Student: What surface of the target does this nanobody cover?

Tutor: A patch of strands and loops, mixing acidic and hydrophobic side chains, on a RanBP2-type domain-containing protein from Paramecium. Every structure and binding verdict here is computed, not measured.

Student: The target is: MLFNIVASDSEKLYEKENPTYDEIIRFIKDQMNIVSPLLTYIDDDGKSYYVNCTNDINEIRKKLSIIKKVNLYIALQSWTCAFCTYEENTEEKCEVCGQKKK

The starting binder is: QWQLVESGGGLVQAGGSLRLSCTASGFKASYFNNGWYRQTAGNEREWVAFIDTSGIIYYADSVKGRFTISRDNAKNTVYLQMNSLKPEDTAVYYCAARNKRVVIYGRRLTYWGQGTPVTVSS

Predicted complex (target, then binder):
Amino acid sequence: MLFNIVASDSEKLYEKENPTYDEIIRFIKDQMNIVSPLLTYIDDDGKSYYVNCTNDINEIRKKLSIIKKVNLYIALQSWTCAFCTYEENTEEKCEVCGQKKK
Amino acid sequence: QWQLVESGGGLVQAGGSLRLSCTASGFKASYFNNGWYRQTAGNEREWVAFIDTSGIIYYADSVKGRFTISRDNAKNTVYLQMNSLKPEDTAVYYCAARNKRVVIYGRRLTYWGQGTPVTVSS
């Protein structure tokens, strides 16, 4: 499989036929200097998934109609808005109400 | 070719109503958090209403009780019903779809519509 690992400021290609989750995490640590990344995937319909184990990688493989590059996105730490209580913000401003993080 | 298209904007008298529509193509809107925003010339885009992937709804204080957001998954469309319109509601209205999980280059994966103008005359 060919993975494009996308971080906040960079991306790296990783290719291996049957990679395990631990192999991918080690690559990210060694090549991108990121420890304990939270990985995400988005399918062709826009449904998103966390990638936390080798079974999740295998499920992505089953969804491919042809061998393609798969983007894995490293998530940011989330925060809870003090104004509207929305819990899954990752940017400077709340994605619901637009108030800045305090 | 993922995109959002707004419609339903126009000119209306104060006290009137409009229904805005936002239709997604290429992806399922229900997999995203969906929002309506508005912008006047020279100002930052202002949040109006938001519906998350679980169907929990949030409104800005300025529109509570007057505006209703809804989603029709069969039509892949998000609506904003705007009642009791005021001249202060005059703006270009944008819909947005923001992915629940996926962040690209430090930003939530987000699609914006082109905008639909709304003018409320006094």

Numbering runs sequentially along each chain, and the best design so far is the reference. Briefly: Y31D, N99D, K100H and R108V, and binding?

Tutor: Predicted to impair it greatly. In the reference, binder Y31 lies against target D45, G46 and K47, while binder R108 bonds to target E88, T90, E91 and E95. Replacing them and adding negative charge near acids may both hurt, but there is no reliable structure to check.

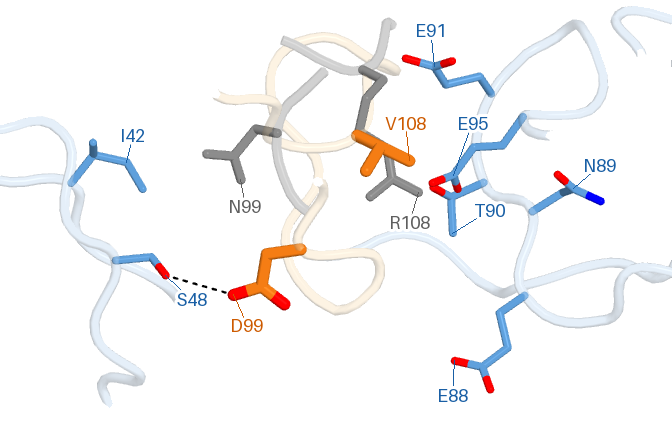
R108V and N99D near target I42, E91 and E95, with old side chains gray, new ones orange and target residues blue. These views use one predicted model apiece and draw its polar contacts as dashes; a bond that most other predictions lack is treated as absent in the text.

Student: What are R98K and V103R likely to do to binding?

Tutor: Likely diminish it, by prediction. Binder R98 forms a salt bridge with target E91, and binder V103 rests on target L76 and T90. The new placement is uncertain, and neither change can be singled out.

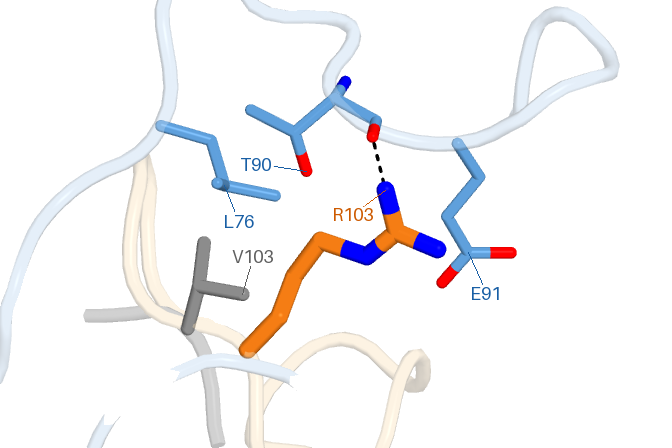
V103R near target L76, T90 and E91.

Student: Is the V102I design a stronger binder than the reference?

Tutor: No, predicted weaker. This valine in the binder's CDR3 loop touches target I42 and Y73. Isoleucine adds just one carbon, and without a dependable model the loss goes unexplained.

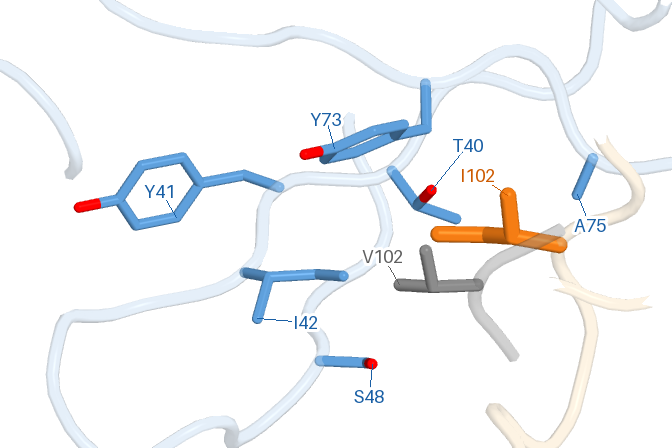
V102I near target I42 and Y73.

Student: Briefly: F50Y, N99H, V102W and G106H?

Tutor: Expected to impair binding. Binder F50 lies against target Y86, E95 and V96, while binder N99 and G106 only graze the surface. All four changes add bulk, so crowding is possible, though the new contacts are unresolved.

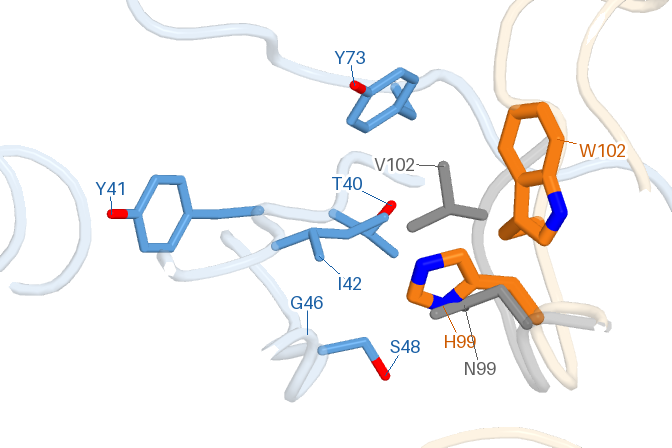
V102W and N99H near target I42, S48 and Y73.

Student: What are V102I and V103R likely to do together?

Tutor: Likely nothing to predicted binding, so the reference stays. The isoleucine keeps valine's contacts, and the arginine gains a salt bridge to target E91 and a hydrogen bond to T90. Binder N33, Y37 and E44 lose polar contacts, perhaps cancelling the gain.

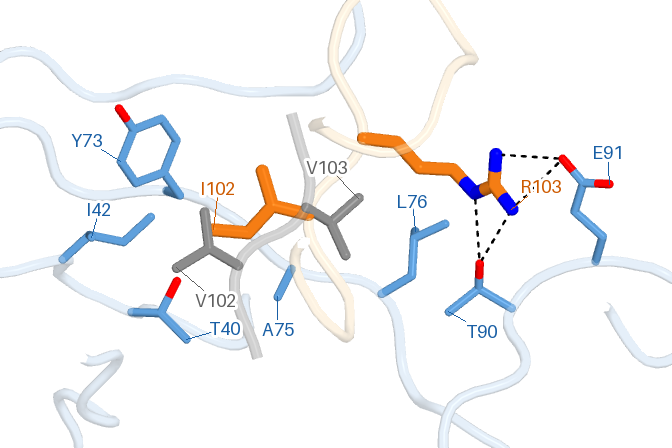
V103R and V102I near target Y73, T90 and E91.

Student: Is the design with G26K and R98K stronger?

Tutor: No, computed to be weaker, with no trustworthy placement. Binder G26 only brushes target D44. Both designs containing R98K fall behind, hinting that lysine poorly replaces arginine against target E91, though neither isolates it.

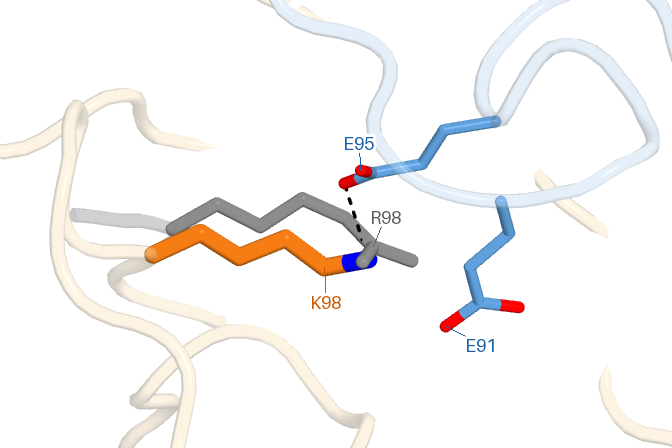
R98K near target E91 and E95.

Student: Briefly: K28T, K100S, V103R and Y105R, and binding?

Tutor: Predicted to improve it greatly, making this the reference. The binder shifts. Its T28 keeps a backbone bond to target D45 and adds hydrogen bonding there, and its S100 bonds to target E88, which lysine hardly reaches. Binder R103 forms a salt bridge with target E91, and binder R105 forms one with target E11 in place of tyrosine's hydrogen bond. Pairing opposite charges plausibly helps, but the four changes share the result.

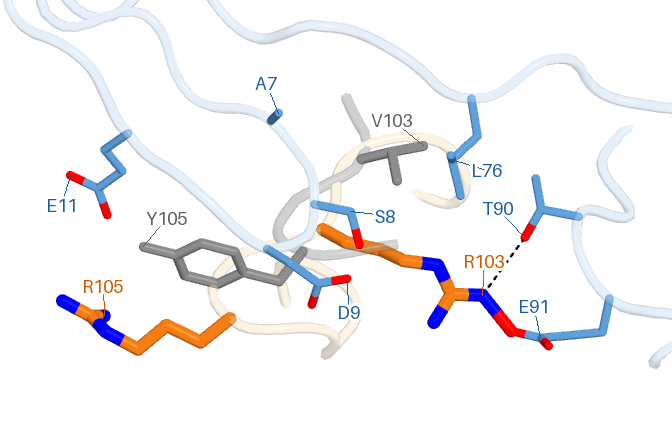
V103R and Y105R near target S8, E11 and E91.

Student: What are T28I, F50S, R101Y and R105Y likely to do?

Tutor: Likely diminish modelled binding sharply. They remove the hydroxyl at target D45, the ring against target Y86 and V96, and the arginines bonding to target Y50, L76 and E11. No credible complex emerges to show which matters most.

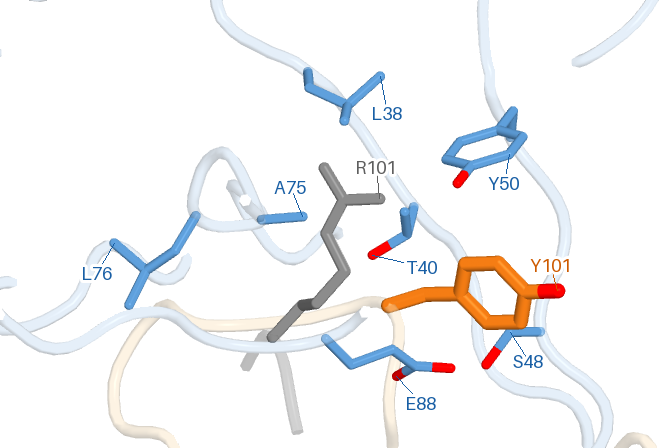
R101Y, laid onto the earlier design's pose, near target Y50 and L76.

Student: Is the R108S design stronger than the reference?

Tutor: No, predicted weaker. The arginine's salt bridge to target E95 gives way to a serine hydrogen bond with target E91. A short, neutral side chain seems to serve this acidic loop less well.

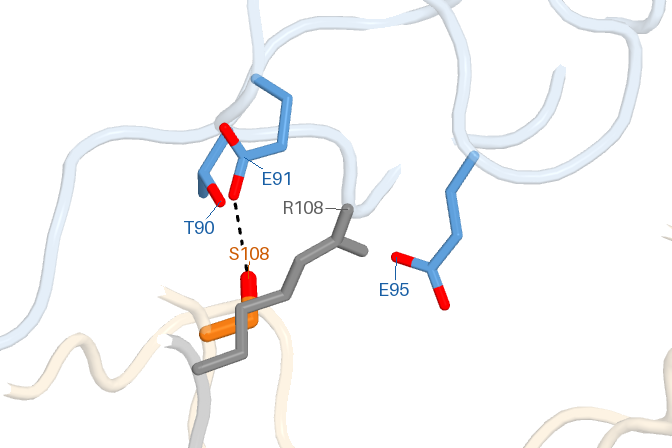
R108S near target E91 and E95.

Student: Briefly: Y31N, F50Y, R101S and L109R?

Tutor: Expected to impair binding severely. The binder gives up its ring against target D45 to K47 and its arginine reaching target Y50, while its original L109 scarcely meets target I42. The new arrangement is uncertain, so blame cannot be divided.

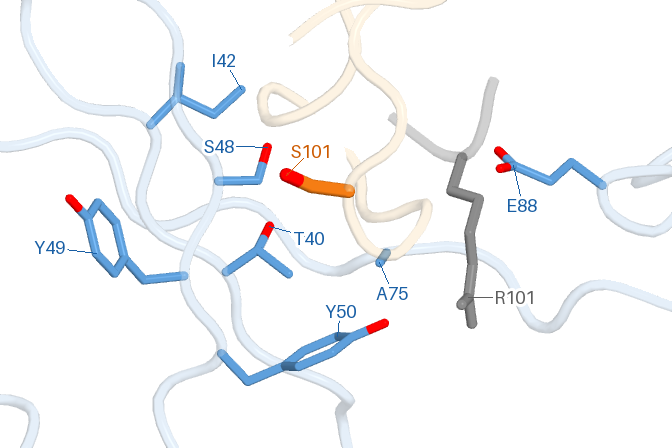
R101S, laid onto the earlier design's pose, near target S48 and Y50.

Student: What's R103V likely to do to binding?

Tutor: Likely diminish it greatly, the prediction says. Valine still touches target S8 and L76, but the salt bridge to E91 disappears, and binder T28 loses some bonding to target D45. This isolates the arginine's value in this reference, probably through its charge, although earlier designs containing it show that it guarantees no gain.

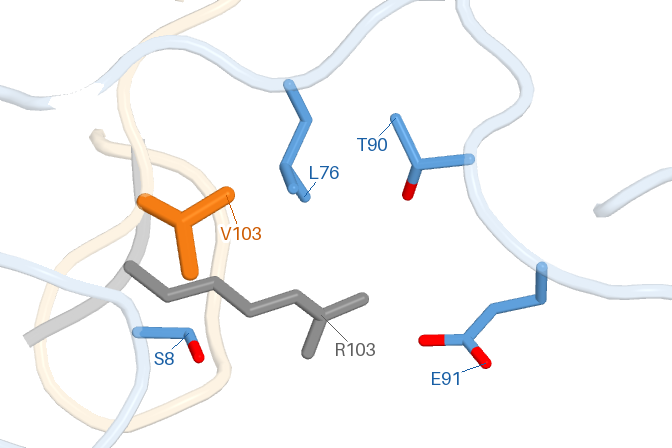
R103V near target S8, L76 and E91.

Student: Is the V102W design a stronger binder?

Tutor: No, predicted far weaker. Valine touches target Y73, and tryptophan also reaches T40, I42, S48 and A75. Yet binder W47, S100 and R105 lose hydrogen bonds. The large ring may win local contacts by disturbing the wider fit.

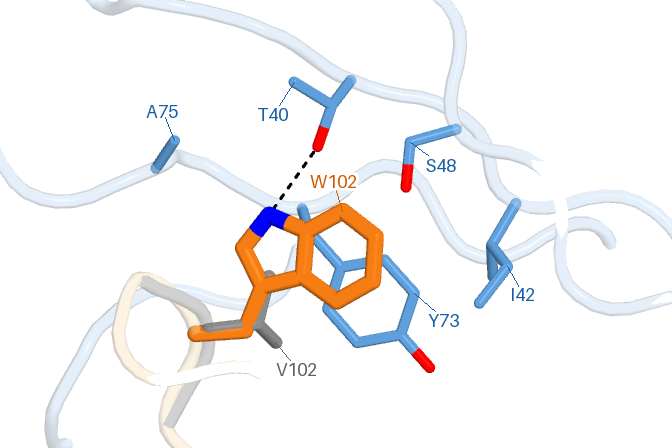
V102W near target T40, I42 and Y73.

Student: Briefly: G26H, T28N, Y31Q and S100Y, and binding?

Tutor: Computed to impair it greatly. Binder T28 and Y31 engage target D45, with binder G26 just alongside, and binder S100 bonds to target E88. Disturbing both spots may be costly, but the new structure is too uncertain to tell.

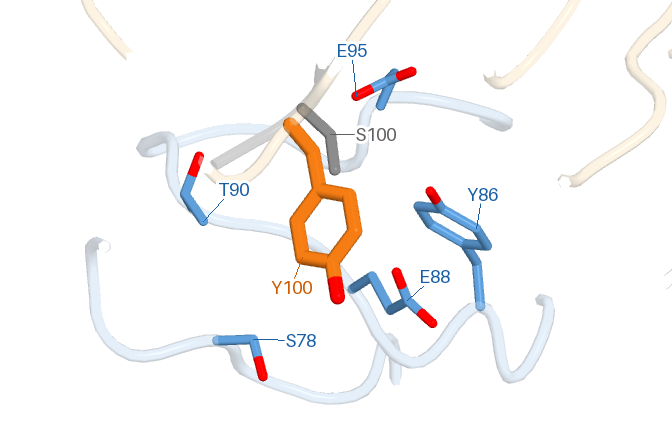
S100Y near target Y86 and E88.

Student: What's V102I likely to do on this reference?

Tutor: Likely enhance predicted binding, so it joins the reference. Like valine, isoleucine rests on target Y73, so the contacts don't explain the gain. The same change sets the starting design back, suggesting that its value depends on how the surrounding loop sits.

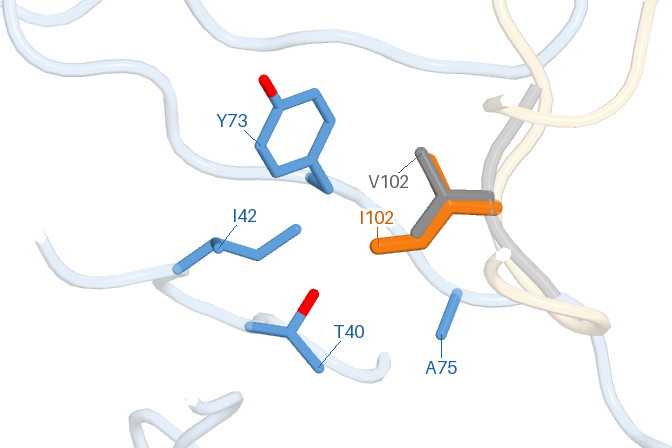
V102I near target T40, I42 and Y73.

Student: Is the design with F32W and N99L stronger?

Tutor: Yes, predicted stronger, and it becomes the reference. Where phenylalanine only leans on target G46, tryptophan hydrogen-bonds to its backbone. Leucine settles against target I42, which asparagine hardly meets, and binder S100 moves its bond from target E88 to Y86. A new donor and a better hydrophobic match could each help, but neither is tested alone.

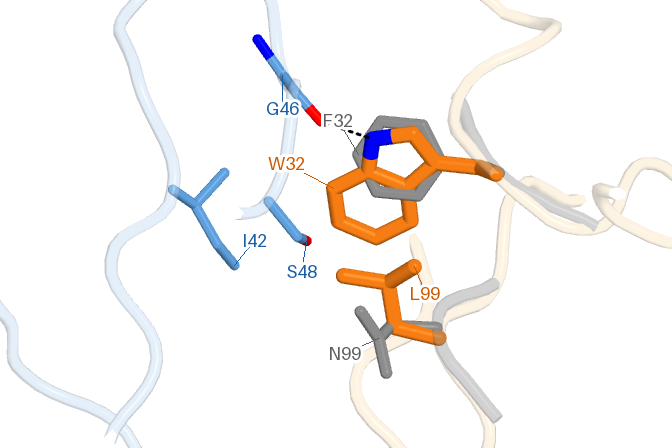
N99L and F32W near target I42, G46 and S48.

Student: Briefly: L99N, S100K, I102V and R103V?

Tutor: Expected to impair binding greatly. Binder N99 trades packing on target I42 for a hydrogen bond to S48, and binder K100 touches target E88 instead of bonding to Y86. Binder V102 keeps isoleucine's contacts, while binder V103 loses the salt bridge to target E91. That fits the result for R103V alone, though the other changes may contribute.

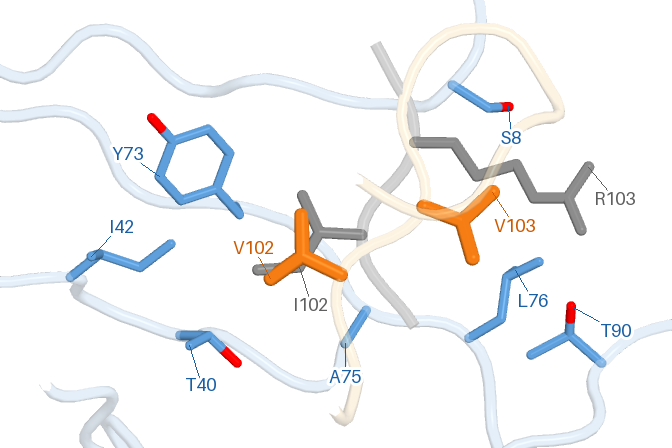
R103V and I102V near target Y73, L76 and T90.

Student: Which design comes out best overall?

Tutor: The one carrying K28T, F32W, N99L, K100S, V102I, V103R and Y105R. It is predicted to bind far better than the start, with a confidently modelled interface.

Its sequence is: QWQLVESGGGLVQAGGSLRLSCTASGFTASYWNNGWYRQTAGNEREWVAFIDTSGIIYYADSVKGRFTISRDNAKNTVYLQMNSLKPEDTAVYYCAARLSRIRIRGRRLTYWGQGTPVTVSS

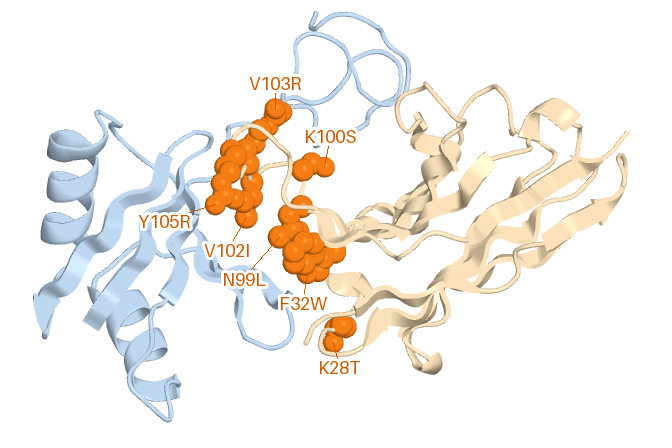
The whole final complex, with the target pale blue, the binder pale orange and side chains that differ from the start as orange spheres.

Student: So what does this target want from a binder?

Tutor: The predictions favor arginines facing its acids: binder R103 at target E91, binder R108 at target E91 and E95, and binder R105 at target E11. Single changes support the first two. Binder R101 adds hydrogen bonds to target Y50 and L76.

They also favor medium-sized hydrophobic side chains on the strands, with binder L99 on target I42, and binder I102 and I104 on target Y73. Small hydroxyl-bearing residues, binder T28 and S100, bond to target D45 and Y86 respectively. Aromatic rings complete the interface: binder W2, Y31 and W32 around target G46, and binder W47, F50 and Y58 around target V96.

They disfavor short, neutral replacements for binder R103 or R108, and tryptophan at binder position 102. Designs replacing binder Y31, F50, R98 or R101 also fall behind, though always with other changes present. Since one change can help or hurt depending on its neighbors, each is best judged in the design that will carry it.